# Recognition of a helical surface on a DUF4219 protein

The target was a DUF4219 domain-containing protein from Pentapetalae, and the sequence used may represent a single domain of it.

Target sequence: MSGMNMKIDKFTGTNSFSLWQIKMKALLKQQGLWAPLSGKKVEPITTEMEVTEEEAYSTILLCLADEIIIEIQQMLHLQRFARKIWTSCGI

The site was mostly helical. One end combined the target's acidic E67 and E71 with the aromatic F11 and F17, and a largely nonpolar stretch ran from M75 through L78, F81, A82, I85 and W86 to C89. An 83-residue minibinder faced this surface with its first and third helices.

Starting binder: SARELSREVARELLEVMEEFASIEEFTLEDAERLERKLRKLERKARRIRDGGSGGFYAFIRQTLLETIETLRRAVAYRRAAAQ

Each mutant was made from the best design so far, the current lead, and compared with it. All the structures and effects described here came from computation, and none was measured in an experiment.

## Helix 1 beside the target's F81

The binder swap E18Q was predicted to be harmless. Glutamate and glutamine both rested against the target's F81, suggesting that this contact did not need a negative charge. The starting design remained the lead.

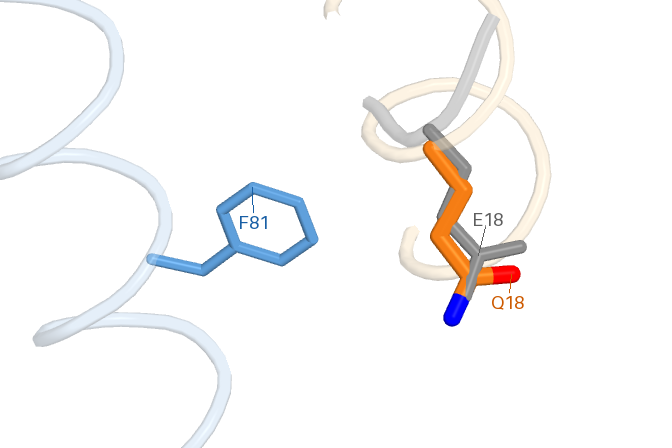
E18Q beside the target's F81, with the old side chain in gray, the new one in orange and target residues in blue. Here and below, any dashes link polar atoms that lie close in one sampled model; only those that persist from model to model count as bonds in the text.

M17Y was predicted to impair binding and was dropped. The binder's methionine had lain against the target's L78, F81, A82 and I85, whereas tyrosine held no lasting contact. The binder shifted, and its L14 lost the target's H77, L78 and F81, although new contacts formed near the start of helix 1. A flexible, nonpolar chain probably fitted this patch better than a rigid ring.

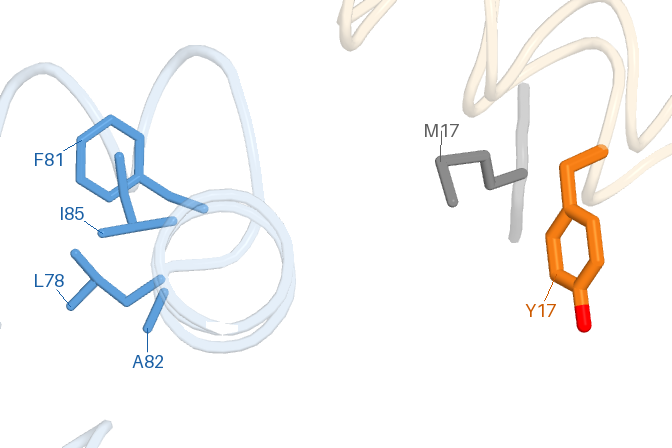
M17Y with the target's L78, F81, A82 and I85.

## The margins of the two helices

F59Q, in binder helix 3, was predicted to improve binding, and this mutant became the current lead. Neither side chain had a steady hold on the target, and the binder's T63 lost its contact with the target's M75. The contacts therefore did not explain the gain.

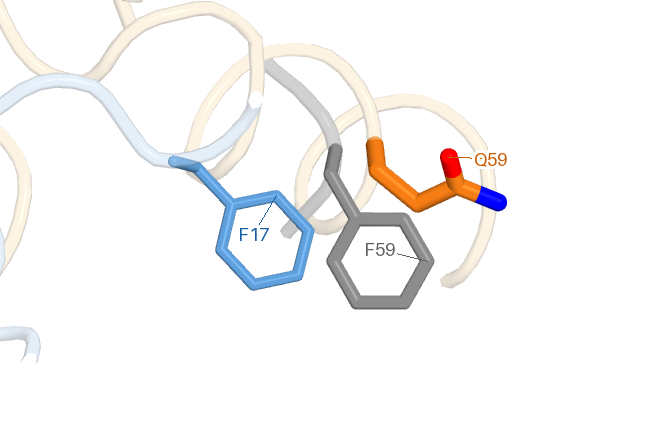
F59Q with the target's F17.

Predicted binding was about the same after F20I, which was not kept. Isoleucine met the target's I85 just as phenylalanine had, so an aromatic ring seemed unnecessary at this helix 1 position.

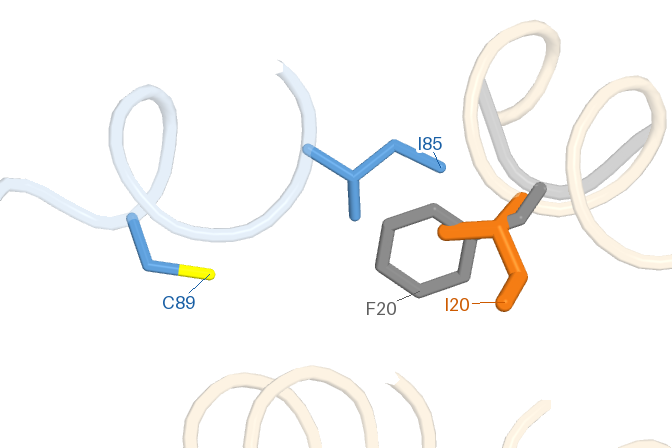
F20I with the target's I85 and C89.

Together, S6A and Q59F were predicted to be harmful, and both were discarded. Alanine could not make the hydrogen bond that S6 had offered the target's E71, though the binder's R3 and Y57 gained polar contacts with it. The restored F59 only grazed the target's F17. The result agreed with the earlier preference for Q59, but the cost could not be divided between the swaps.

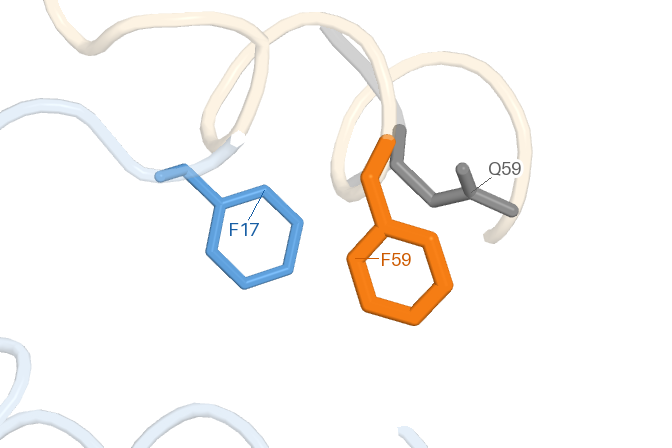
Q59F with the target's F17.

R3H was predicted to leave binding essentially unchanged. Near the binder's N-terminus, arginine had leaned on the target's E67, while histidine formed a hydrogen bond to the target's E71. One contact with the acidic patch apparently served as well as the other, and the lead kept R3.

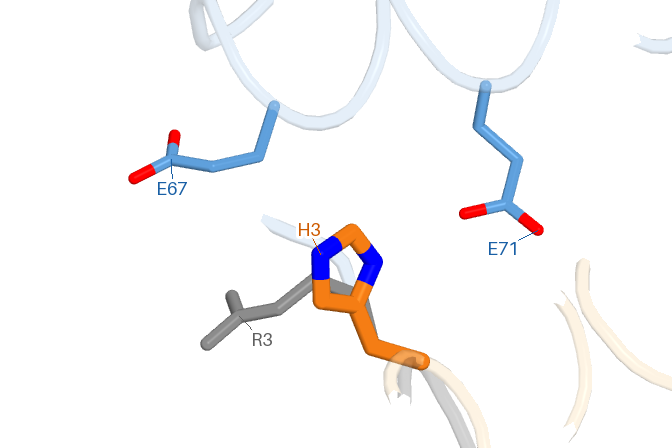
R3H with the target's E67 and E71.

## The nonpolar surface around the target's I85

The model predicted L71I to be harmless. This helix 3 position kept its contact with the target's I85 and added A82. Either branched, nonpolar side chain seemed to suit it, and the lead was unchanged.

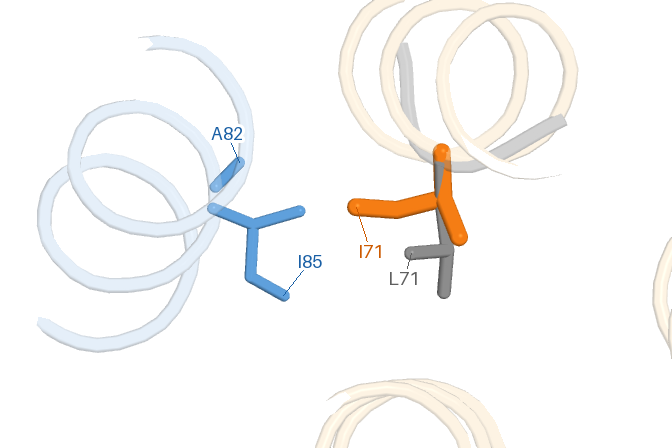
L71I with the target's A82 and I85.

A74L likewise had no clear effect on predicted binding and was set aside. Leucine packed against the target's I85, W86 and C89, which alanine had only brushed. However, the binder's A21, L71 and R73 lost their contacts with the target's F81, I85 and W86, respectively. The added bulk may simply have traded one set of contacts for another.

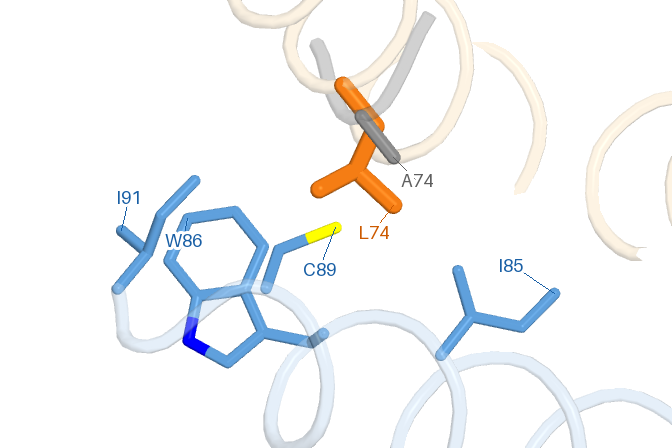
A74L with the target's I85, W86, C89 and I91.

The mutant carrying M17S and F20W was predicted to impair binding and went no further. Serine retained only the target's F81 from methionine's broad patch. Tryptophan reached the target's C89 as well as I85, but the binder's L71 lost its hold on I85. As with M17Y, giving up methionine's nonpolar packing was a plausible cause, although F20W may have contributed.

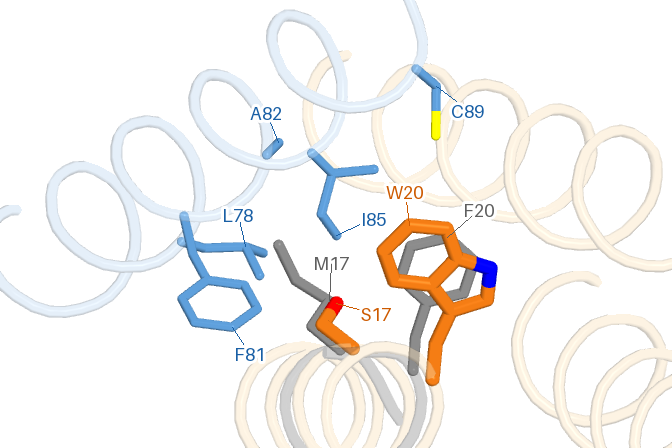
M17S and F20W with the target's L78, F81, A82, I85 and C89.

## The loop and the middle of helix 3

Combining G54S with L64R was predicted to be harmful, so neither was retained. In the binder's loop, glycine had made a backbone hydrogen bond with the target's S18; serine also bonded to S18 and touched S16 and F17. Arginine exchanged leucine's contact with the target's M75 for one with L78 and a salt bridge to E71, while the binder's I60 also lost M75. A long, charged chain may have disturbed this nonpolar packing, but the loop swap could also have been responsible.

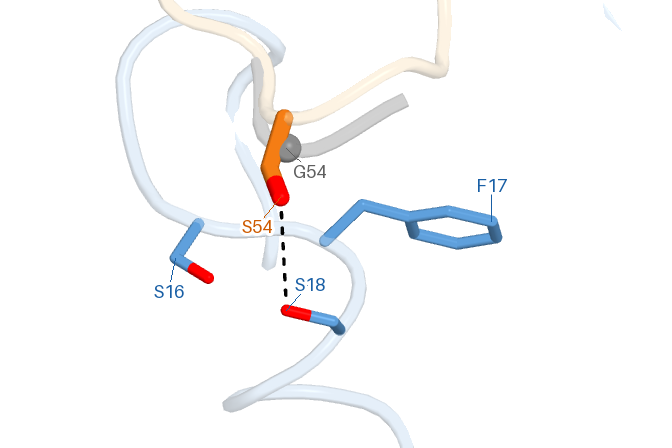
G54S with the target's S16, F17 and S18.

## The target's aromatic residues and their neighbors

E18Q, now made in the lead containing Q59, was again predicted to be harmless and was not adopted. Binder position 18 still lay against the target's F81, with or without its charge.

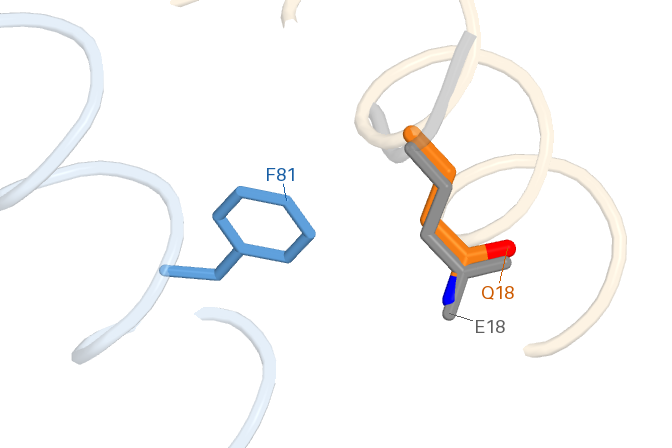
E18Q with the target's F81.

Pairing R3H with Y77L made little difference to predicted binding, and the lead stood. Histidine touched the target's E67 and hydrogen-bonded to E71. Late in helix 3, tyrosine had contacted the target's C89 and I91 and bonded to the C89 backbone, whereas leucine settled against W86. That backbone bond appeared dispensable, at least in this pairing.

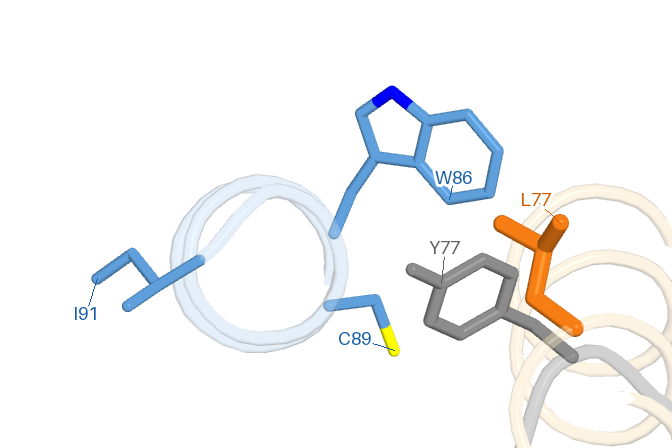
Y77L with the target's W86, C89 and I91.

E4R with T67A was also predicted to be harmless, and neither was carried forward. Binder position 4 had no steady target contact with either charge. Threonine had only skimmed the target's L78 and A82, so alanine probably had little to lose there.

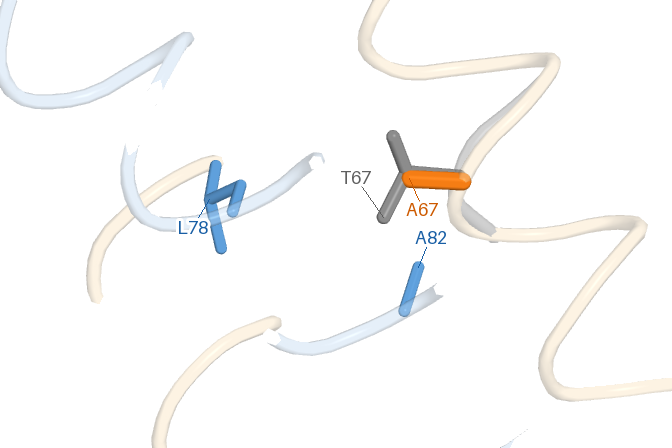
T67A with the target's L78 and A82.

## Helix 3 from the target's M75 to W86

L64F and A74L together were predicted to impair binding and were rejected. Phenylalanine kept the target's M75 and added L78. L74 again covered the target's I85, W86 and C89, while the binder's L71 and R73 again lost contacts. Because A74L alone had been neutral, suspicion fell on the larger ring at position 64, or on the two bulky swaps in combination.

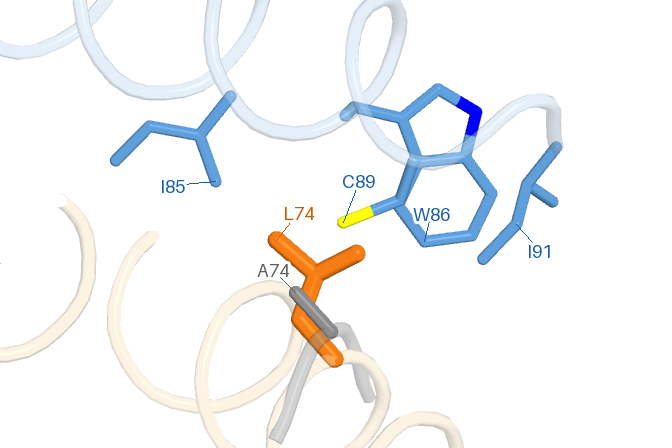
A74L with the target's I85, W86, C89 and I91.

The charge reversal R73E was predicted to have no appreciable effect, leaving the lead as it was. Both side chains lay against the target's W86, perhaps through their carbon segments, which would explain why the charge mattered little.

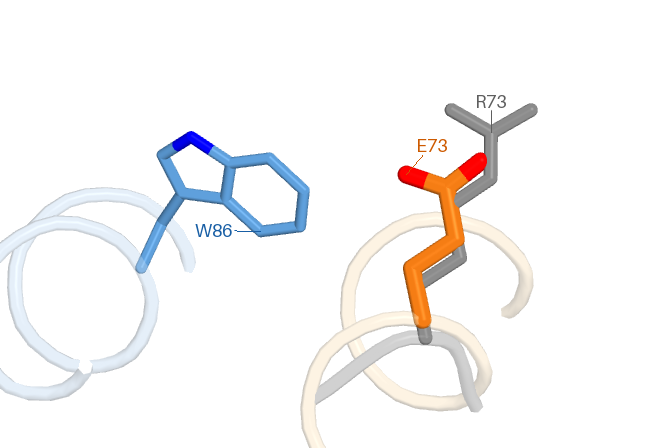
R73E with the target's W86.

For L64Y with T67P, the prediction was impaired binding, and the pair was dropped. Tyrosine spanned the target's M75 and L78, proline touched L78 and A82 as lightly as threonine had, and the binder's L14 lost the target's H77. Crowding at position 64 would fit all three mutants with larger residues there. Proline, however, can also distort a helix, and this mutant did not separate the two effects.

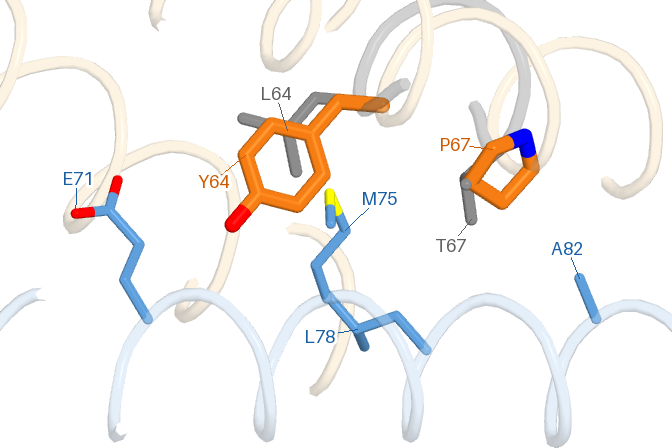
L64Y and T67P with the target's E71, M75, L78 and A82.

## The target's acidic patch

R3G together with F56Y was predicted to be helpful, and the mutant became the current lead. Tyrosine kept phenylalanine's packing against the target's F11, F17 and I68, lost I72, and added a hydrogen bond to E71. Its hydroxyl seemed well suited to a place where nonpolar residues bordered a carboxylate.

Glycine gave up arginine's contact with the target's E67 and only brushed E71. The binder's R7 now lay against both and formed a salt bridge with E71, while S6 lost its bond to that residue and M17 lost the target's L78. The rearranged bonding around E71 may have produced the gain, but neither swap was tested alone.

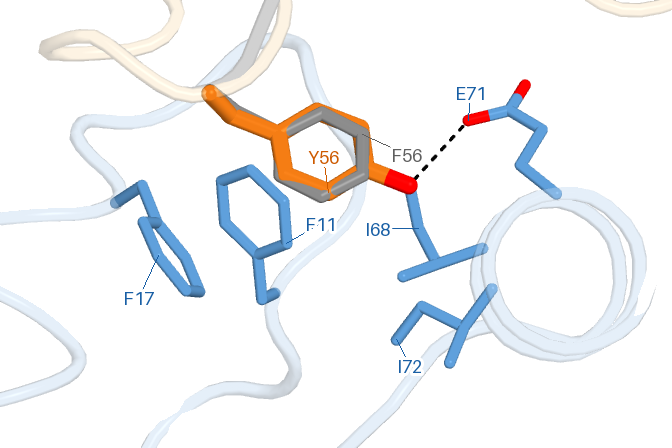
F56Y with the target's F11, F17, I68, E71 and I72.

## Helix 3 opposite the target's A82

T67P with A81L was predicted to be harmless and was not kept. Proline just grazed the target's A82, and binder position 81 had no steady contact before or after. The tolerance of proline here, albeit in a different lead, pointed toward L64Y as the likelier source of the earlier loss.

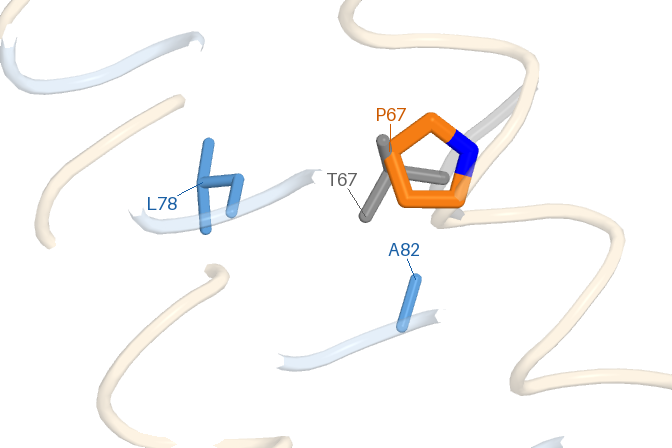
T67P with the target's L78 and A82.

## The interface as a whole

The best design carried R3G, F56Y and F59Q. Its predicted binding was far better than that of the starting design, and its interface was modelled with confidence.

Final binder: SAGELSREVARELLEVMEEFASIEEFTLEDAERLERKLRKLERKARRIRDGGSGGYYAQIRQTLLETIETLRRAVAYRRAAAQ

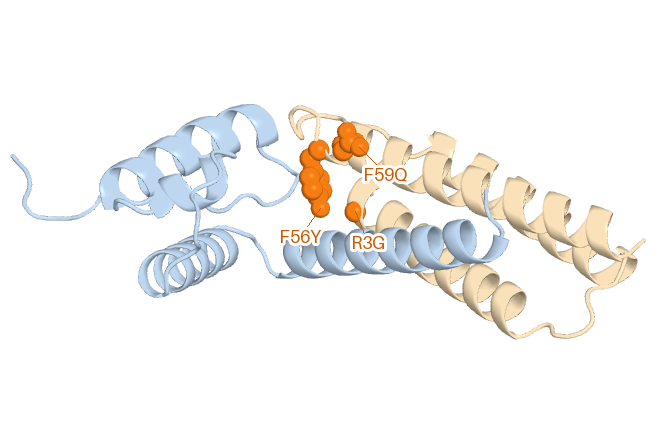
The final complex, with the target in pale blue, the binder in pale orange and side chains that differ from the start as orange spheres.

The predictions favored a binder that covered the target's M75, L78, F81, A82 and I85 with nonpolar side chains, supplied by L13, L14, M17, F20, I60, L64 and L71. Methionine at binder position 17 and leucine at 64 were worth preserving. Mutants with tyrosine or serine at 17, or arginine, phenylalanine or tyrosine at 64, all fared worse, though only M17Y was tested alone.

At the other end, the favored design surrounded the target's E71 with a salt bridge from R7 and hydrogen bonds from Y56 and Y57, while the Y56 ring lay against the target's F11, F17 and I68. Glutamine was preferred to phenylalanine at binder position 59, and positions 18, 67, 73 and 77 appeared permissive. Overall, the predictions favored polar partners for the acidic patch and moderately sized nonpolar residues along the helical face, and gave no reason to add bulk merely to touch more of the target.